User: What is the target, and where does the binder sit on it?

Advisor: The target is a glutaredoxin from an unclassified Demerecviridae virus. Its site is a mostly helical surface, which a 94-residue minibinder covers with strands and loops. Every structure and binding effect here is computed, not measured.

User: The target sequence is: MSYFILGFETGCKPCNQLKELCSKLVVPYTFINAKEAGNETGILLKKIVKELPDEEQVVPALFKKLDSGNFVLVGTGINRNSLYLMEHYA

The starting binder, our first parent sequence, is: MSKFKKLFNELKDAIKKVAPNGKLEILEEKDPVLEIIVGKYKLFGSKLPEDGGNLYPFALKDAKTGEALFVGVTNDDDKEMEKFLNRFKKFLKQ

Backbone model:
Amino acid sequence: MSYFILGFETGCKPCNQLKELCSKLVVPYTFINAKEAGNETGILLKKIVKELPDEEQVVPALFKKLDSGNFVLVGTGINRNSLYLMEHYA
Amino acid sequence: MSKFKKLFNELKDAIKKVAPNGKLEILEEKDPVLEIIVGKYKLFGSKLPEDGGNLYPFALKDAKTGEALFVGVTNDDDKEMEKFLNRFKKFLKQ
């Protein structure tokens, strides 16, 4: 299992907050810049977010990649994702 | 004293009121991370800096099992901090 953060590499304060929280909790992650065309993974994760209700289409988006290779959305936005990380890794 | 440290101390004091015989142990006290044990409780707090305001996630856990008892996030807005502190206190009372 591994984590992926979909967000903007620049101009995204909550993206930087989530990265910093992962670092403080020693939670490894791969960052995917949503502004880039990206690889197959980046295309998939952007599609998942775009299929959410409009109010939930927010960065940063946190995903778990299961050992099966499937992605599960943990949440979108800094508040929901920081609650998750604090619950499981603080 | 920073808002982060002041809020953390208020949470600690709230825990001490419901666990007055709880032994205090300081695990981390350097900004931007604060972590203590009070009896059966472990309190962890972090400061996530940003332009225009900080974000403050906190977790209260069972110190023995690591089970999350209360998790929350607040910010530099005094009204939001007061709401957060009140929710935390209410949780501790049952």
């Amino acid at each position: 299992m591994s984590y992926f953060i979909l967000g903007f590499e620049t101009g995204c304060k909550p993206c930087n907050q989530l990265k910093e929280l992962c670092s403080k909790l020693v939670v490894p992650y791969t960052f995917i810049n949503a502004k880039e065309a990206g690889n197959e993974t980046g295309i998939l994760l952007k599609k998942i977010v775009k299929e959410l209700p409009d109010e939930e289409q927010v960065v940063p988006a946190l995903f778990k990649k299961l050992d099966s290779g499937n992605f599960v959305l943990v949440g979108t936005g800094i508040n929901r994702n920081s609650l998750y990380l604090m619950e499981h890794y603080a | 004293m920073s808002k982060f440290k002041k809020l953390f101390n208020e949470l600690k004091d709230a825990i001490k009121k419901v666990a007055p015989n709880g032994k205090l142990e300081i695990l981390e006290e350097k900004d931007p991370v604060l972590e203590i044990i009070v009896g059966k409780y472990k309190l962890f707090g972090s400061k996530l800096p940003e332009d225009g305001g900080n974000l403050y996630p906190f977790a209260l856990k069972d110190a023995k099992t690591g089970e999350a008892l209360f998790v929350g996030v607040t910010n530099d807005d005094d009204k939001e901090m007061e709401k957060f502190l009140n929710r935390f206190k209410k949780f501790l009372k049952q």

Does leucine in place of the binder's Glu50 compromise recognition of the target?

Advisor: Yes, predicted recognition suffers badly. Glu50 lies in a loop against the target's Lys13 and Gln17, polar neighbours that plausibly suit an acid. The variant cannot be placed reliably, so leucine's contacts are unknown.

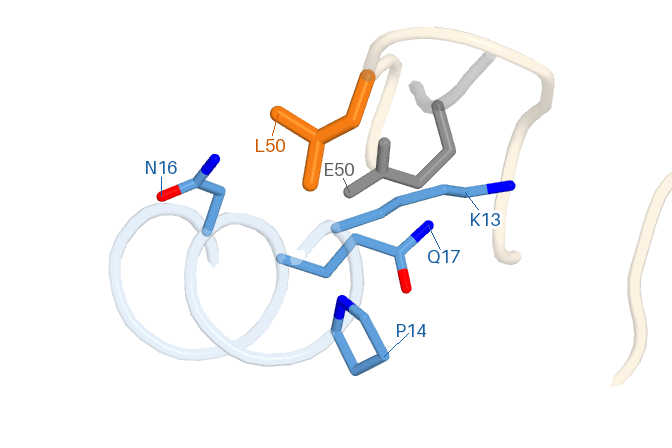
Leucine (orange) in place of Glu50 (gray), with target Lys13, Asn16 and Gln17 in blue. Only one of the repeated predictions is pictured each time, with dashes for its possible hydrogen bonds; the text counts only contacts that most of the models share.

User: Should aspartate in place of Gly53 be avoided?

Advisor: No, it greatly boosts predicted binding. The loop glycine only grazes target Gln17, while aspartate makes a backbone hydrogen bond to it and a salt bridge with target Lys13. That charge pairing probably helps, and the swap joins the parent sequence.

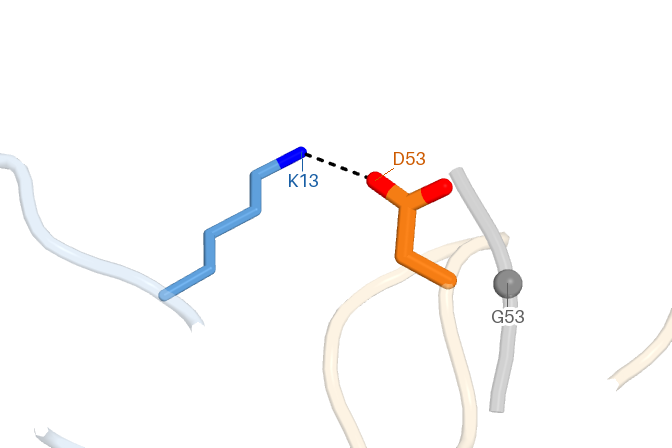
Aspartate in place of Gly53, with target Lys13.

User: Where does glutamine in place of Lys47 land relative to the parent sequence?

Advisor: On par in the predictions, so lysine stays. Both residues hydrogen-bond to target Lys24 through the strand's backbone, which may explain why the side chain matters little.

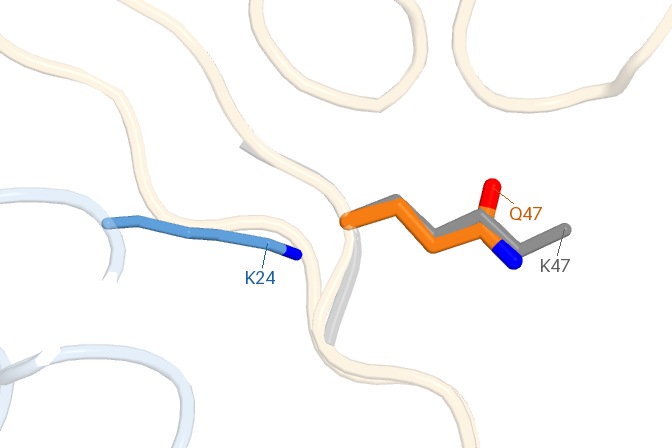
Glutamine in place of Lys47, with target Lys24.

User: For tighter binding, is the variant with isoleucine in place of Ser46 worth synthesizing?

Advisor: Likely so: predicted binding improves, and the swap is kept. This strand position trades a hydrogen bond to target Lys24 for packing against Lys24 and Leu25. The nonpolar contact seems to outweigh that loss, even though binder Val33 and Lys47 also let go of Lys24.

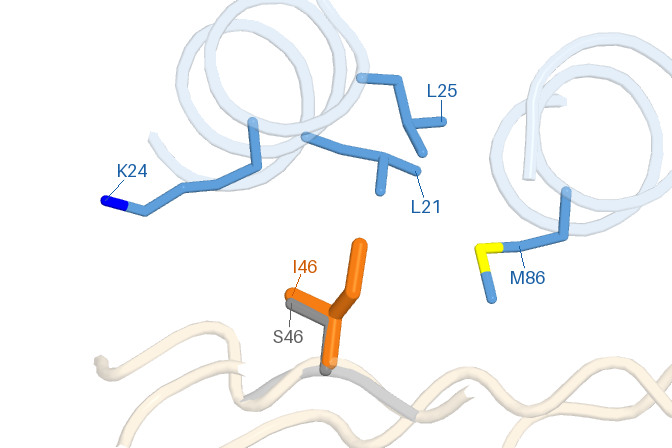
Isoleucine in place of Ser46, with target Leu21, Lys24, Leu25 and Met86.

User: Does arginine in place of Ala68 make a stronger binder or a weaker one?

Advisor: A weaker one, as modelled. The loop alanine rests on target Glu87. Arginine reaches on to His88 and Tyr89 and hydrogen-bonds to the nearby target backbone, but binder Leu55, Ala59 and Lys61 lose contacts, which may cost more than it adds.

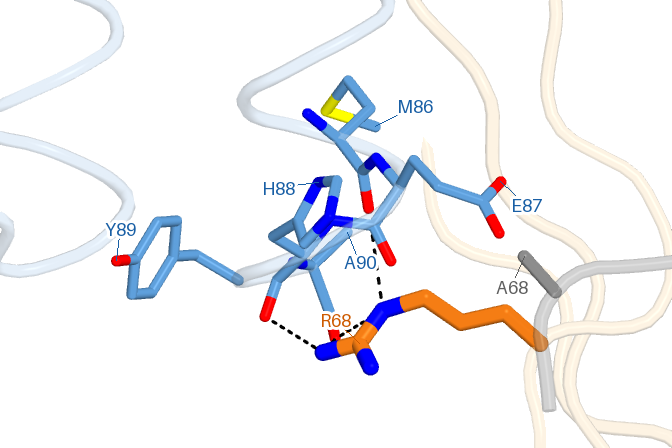
Arginine in place of Ala68, with target Met86 through Ala90.

User: Do methionine in place of Leu55 and leucine in place of Lys61 together compromise recognition?

Advisor: Yes, computed recognition falls sharply. Both sit on one strand. Methionine retains contact with target Gln17 and Ile78, while leucine still touches target Ala90 but lacks lysine's hydrogen bonds to the Glu87 and Ala90 backbone. Those bonds are a plausible cause, though the pairing leaves the blame open.

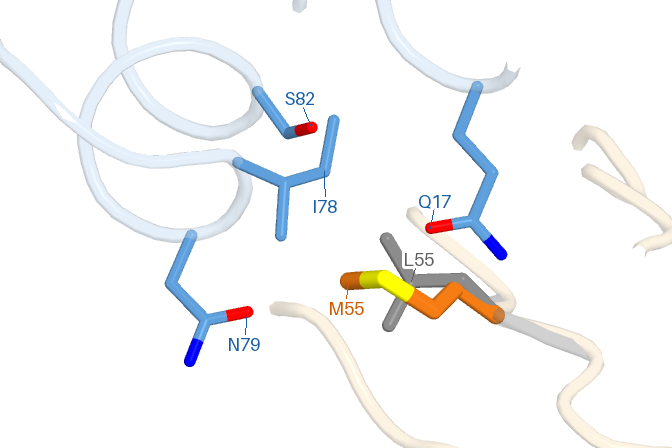
Methionine in place of Leu55, with target Gln17 and Ile78.

User: Should methionine in place of Lys61 be avoided?

Advisor: Yes, predicted binding drops. Methionine also packs against target Ala90 without the backbone hydrogen bonds. As a lone swap, it suggests that lysine's charged tip matters, since it can donate hydrogen bonds to backbone carbonyls.

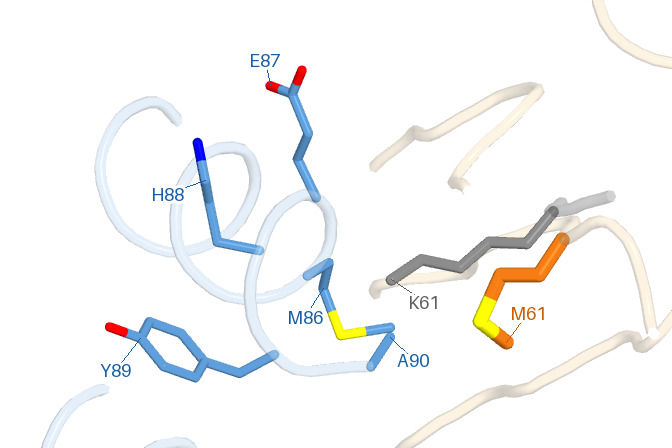
Methionine in place of Lys61, with target Met86 through Ala90.

User: Where does the variant with asparagine in place of Ala68 rank?

Advisor: Below the parent sequence in predicted binding. Asparagine keeps the contact with target Glu87 and adds a hydrogen bond to its backbone, but binder Ala59 leaves target Met86, as it does with arginine. Larger residues here may disturb neighbouring packing.

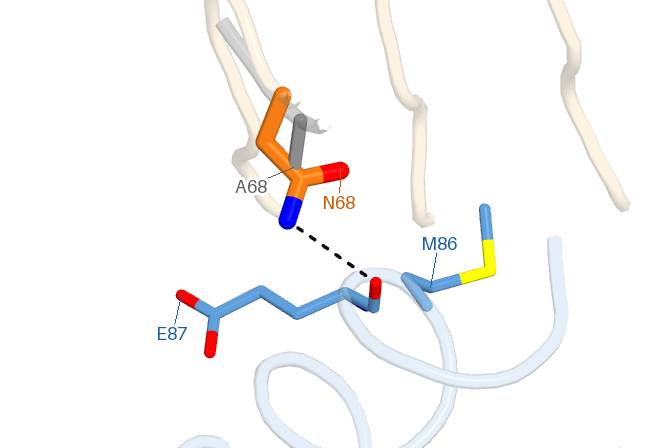
Asparagine in place of Ala68, with target Met86 and Glu87.

User: Is a variant with alanine in place of Leu48 and leucine in place of Asp53 worth making?

Advisor: No, it is expected to bind far worse. Strand residue Leu48 lies against target Gln17, Glu20 and Leu21, whereas alanine hardly reaches the surface. Leucine at 53 keeps the backbone hydrogen bond but forfeits the salt bridge to target Lys13, and binder Glu50 disengages. Either swap could be responsible.

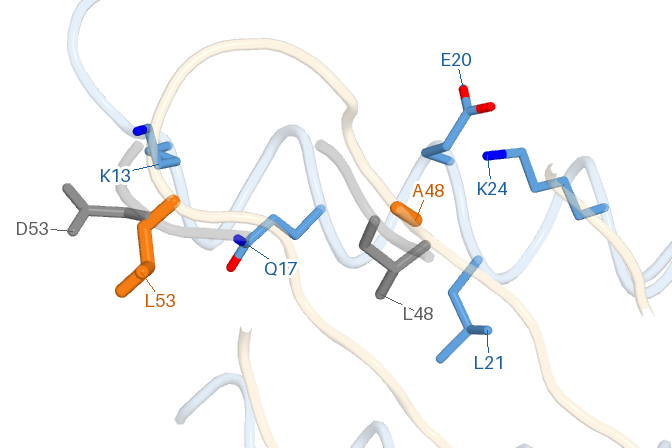
Alanine in place of Leu48 and leucine in place of Asp53, with target Lys13, Gln17, Glu20 and Leu21.

User: Is the binder stronger or weaker with arginine in place of Lys61?

Advisor: Neither; predicted binding is equivalent, and lysine stays. Arginine hydrogen-bonds to the target backbone at Met86, Glu87 and Ala90, though some packing is lost elsewhere. That fits a preference for a positively charged donor here.

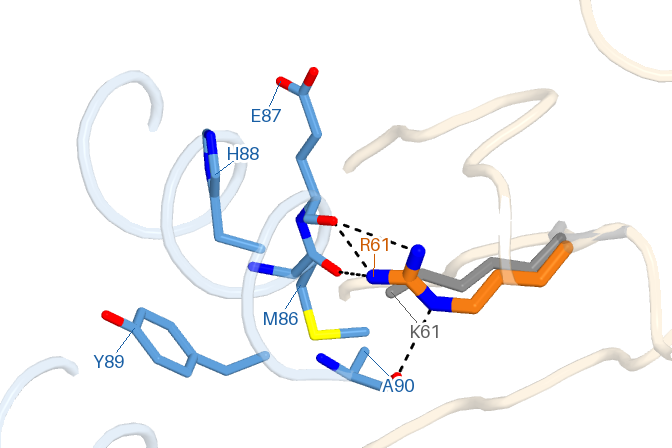
Arginine in place of Lys61, with target Met86 through Ala90.

User: Does tryptophan in place of Ile46 compromise recognition?

Advisor: Yes, severely, according to the predictions. Tryptophan still touches target Lys24 and Leu25, but binder Pro32, Phe44 and Leu55 lose contacts. Its large ring may prop the surfaces apart.

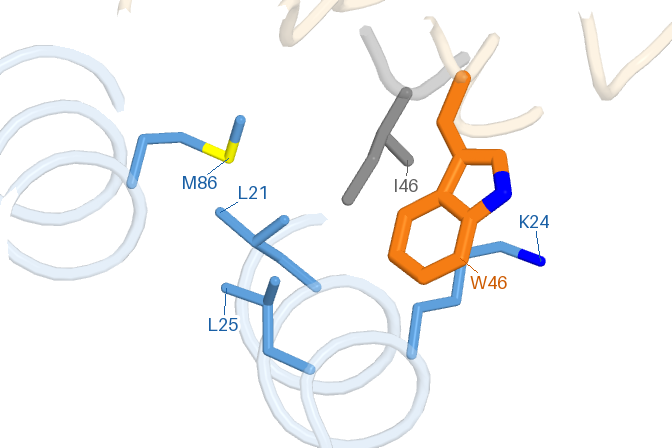
Tryptophan in place of Ile46, with target Lys24 and Leu25.

User: Should I avoid leucine in place of Ala59?

Advisor: Yes, modelled binding declines. This strand position extends its contact from target Met86 to Ala90, while binder Lys61 loses its packing on Ala90 and its hydrogen bond to target Glu87. Leucine may be crowding its neighbour.

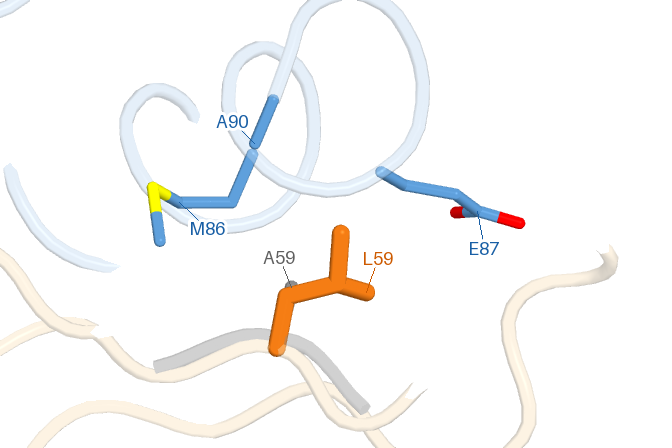
Leucine in place of Ala59, with target Met86, Glu87 and Ala90.

User: Where does tyrosine in place of Phe44 land?

Advisor: Level with the parent sequence, as computed, so it is not adopted. From this strand, either ring meets target Leu25, Met86 and Ala90, and the hydroxyl adds no evident interaction.

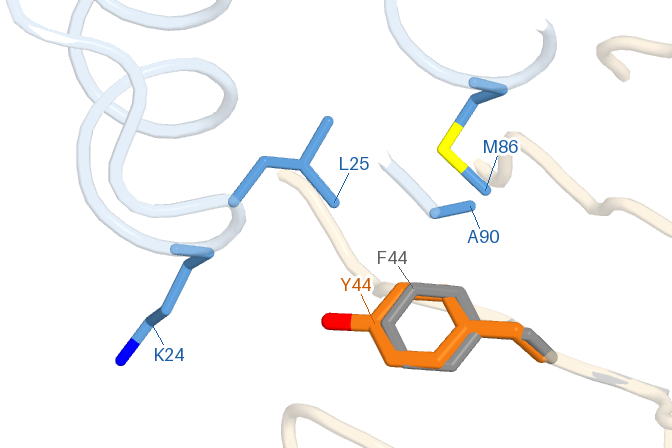
Tyrosine in place of Phe44, with target Leu25, Met86 and Ala90.

User: Is the variant with histidine in place of Leu48 worth synthesizing?

Advisor: No, predicted binding is much worse. Histidine touches target Gln17 and Leu21 but not Glu20, and binder positions 48 and 53 lose their backbone hydrogen bonds to Gln17. A flat, polar ring seems a poor substitute for leucine's shape.

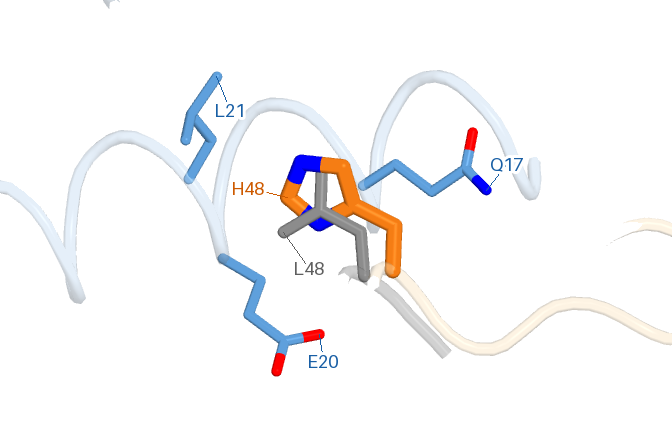
Histidine in place of Leu48, with target Gln17, Glu20 and Leu21.

User: With leucine in place of Phe44 and valine in place of Ala59, is binding stronger or weaker?

Advisor: Neither in the predictions, so the parent sequence stands. Leucine keeps target Met86 and Ala90 but gives up Leu25, and valine touches Met86 as alanine does. Both may be tolerated, or their effects may cancel.

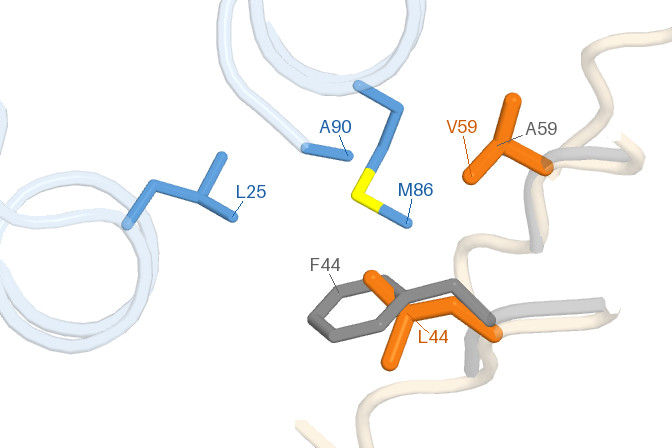
Leucine in place of Phe44 and valine in place of Ala59, with target Leu25, Met86 and Ala90.

User: Does lysine in place of Phe44 compromise recognition?

Advisor: No, predicted recognition improves, and lysine enters the parent sequence. It touches only target Ala90, dropping Leu25 and Met86, so the contacts do not explain the gain. Attraction to the target's chain-end carboxylate at Ala90 is one possibility.

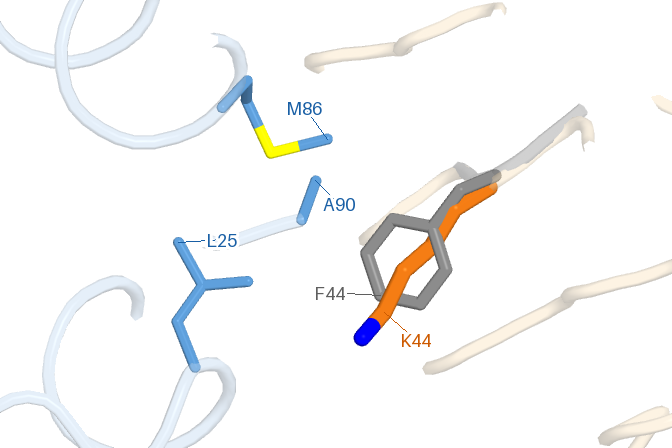
Lysine in place of Phe44, with target Leu25, Met86 and Ala90.

User: Should tyrosine in place of both Leu48 and Leu55 be avoided?

Advisor: Yes, computed binding drops steeply. Tyr48 keeps leucine's packing partners and hydrogen-bonds to target Ser82, but loses the backbone bond to Gln17. Tyr55 loses target Ile78, and binder Glu50 disengages. Excess bulk at either position could explain this.

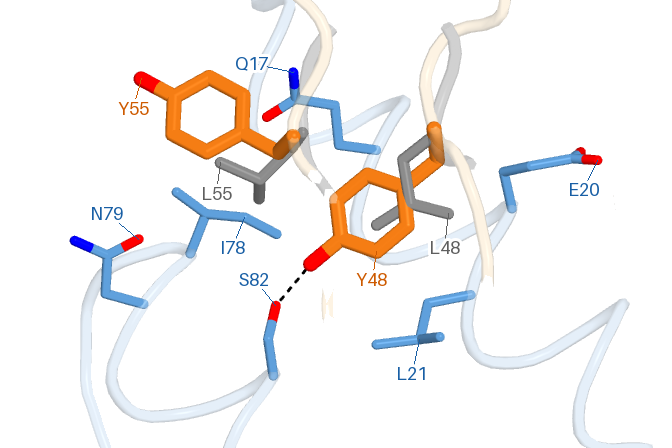
Tyrosine in place of Leu48 and Leu55, with target Gln17, Leu21, Ile78 and Ser82.

User: Where does a variant with glutamate in place of Pro32 and valine in place of Pro57 land?

Advisor: Above the parent sequence in predicted binding, so both swaps are kept. Loop residue Glu32 retains proline's contact with target Lys24 and adds a salt bridge to it, despite the like charge of target Glu20 nearby. Strand residue Val57 touches target Met86 as proline does, and binder Lys47 and Asp51 regain backbone hydrogen bonds. Neither swap can be credited alone.

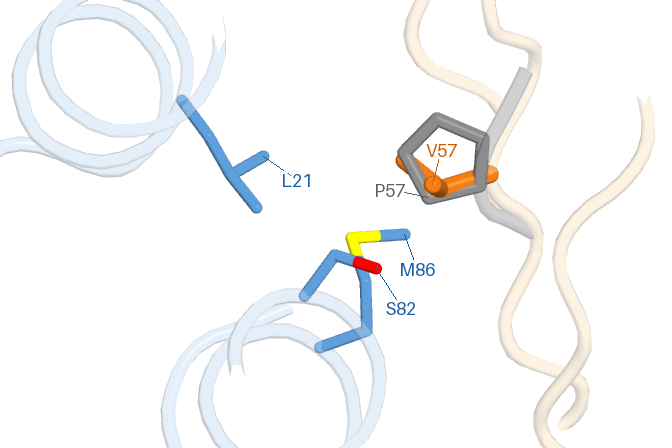
Valine in place of Pro57, with target Leu21, Ser82 and Met86.

User: Which variant ranks highest overall?

Advisor: That one, with a confidently modelled interface and predicted binding far above the start. It carries Glu32, Lys44, Ile46, Asp53 and Val57.

Its sequence is: MSKFKKLFNELKDAIKKVAPNGKLEILEEKDEVLEIIVGKYKLKGIKLPEDGDNLYVFALKDAKTGEALFVGVTNDDDKEMEKFLNRFKKFLKQ

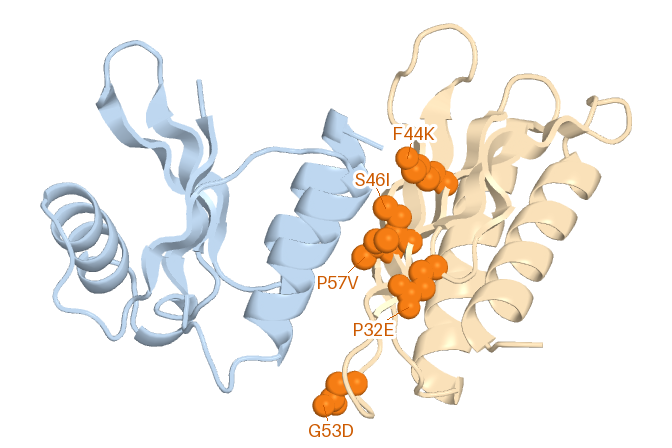
The whole complex, with the target pale blue, the binder pale orange and side chains that differ from the start as orange spheres.

User: What does this target want from a binder?

Advisor: The predictions favor a nonpolar centre of moderately sized side chains. Binder Ile46 and Leu48 cover the target helix around Leu21, Leu55 meets target Ile78, and Val57, Ala59, Val71 and Val73 cover target Leu83 and Met86.

Around that centre, they favor charged residues: acids at binder positions 50 and 53 beside target Lys13, lysine at 44, and lysine or arginine at 61 to hydrogen-bond with the target's terminal backbone. Glu32, facing target Lys24, is supported only together with Val57.

They disfavor tryptophan at binder position 46, histidine at 48, leucine at 50 or 59, methionine at 61, and arginine or asparagine at 68. Several of these add contacts while displacing others, so a swap is best judged across the whole interface.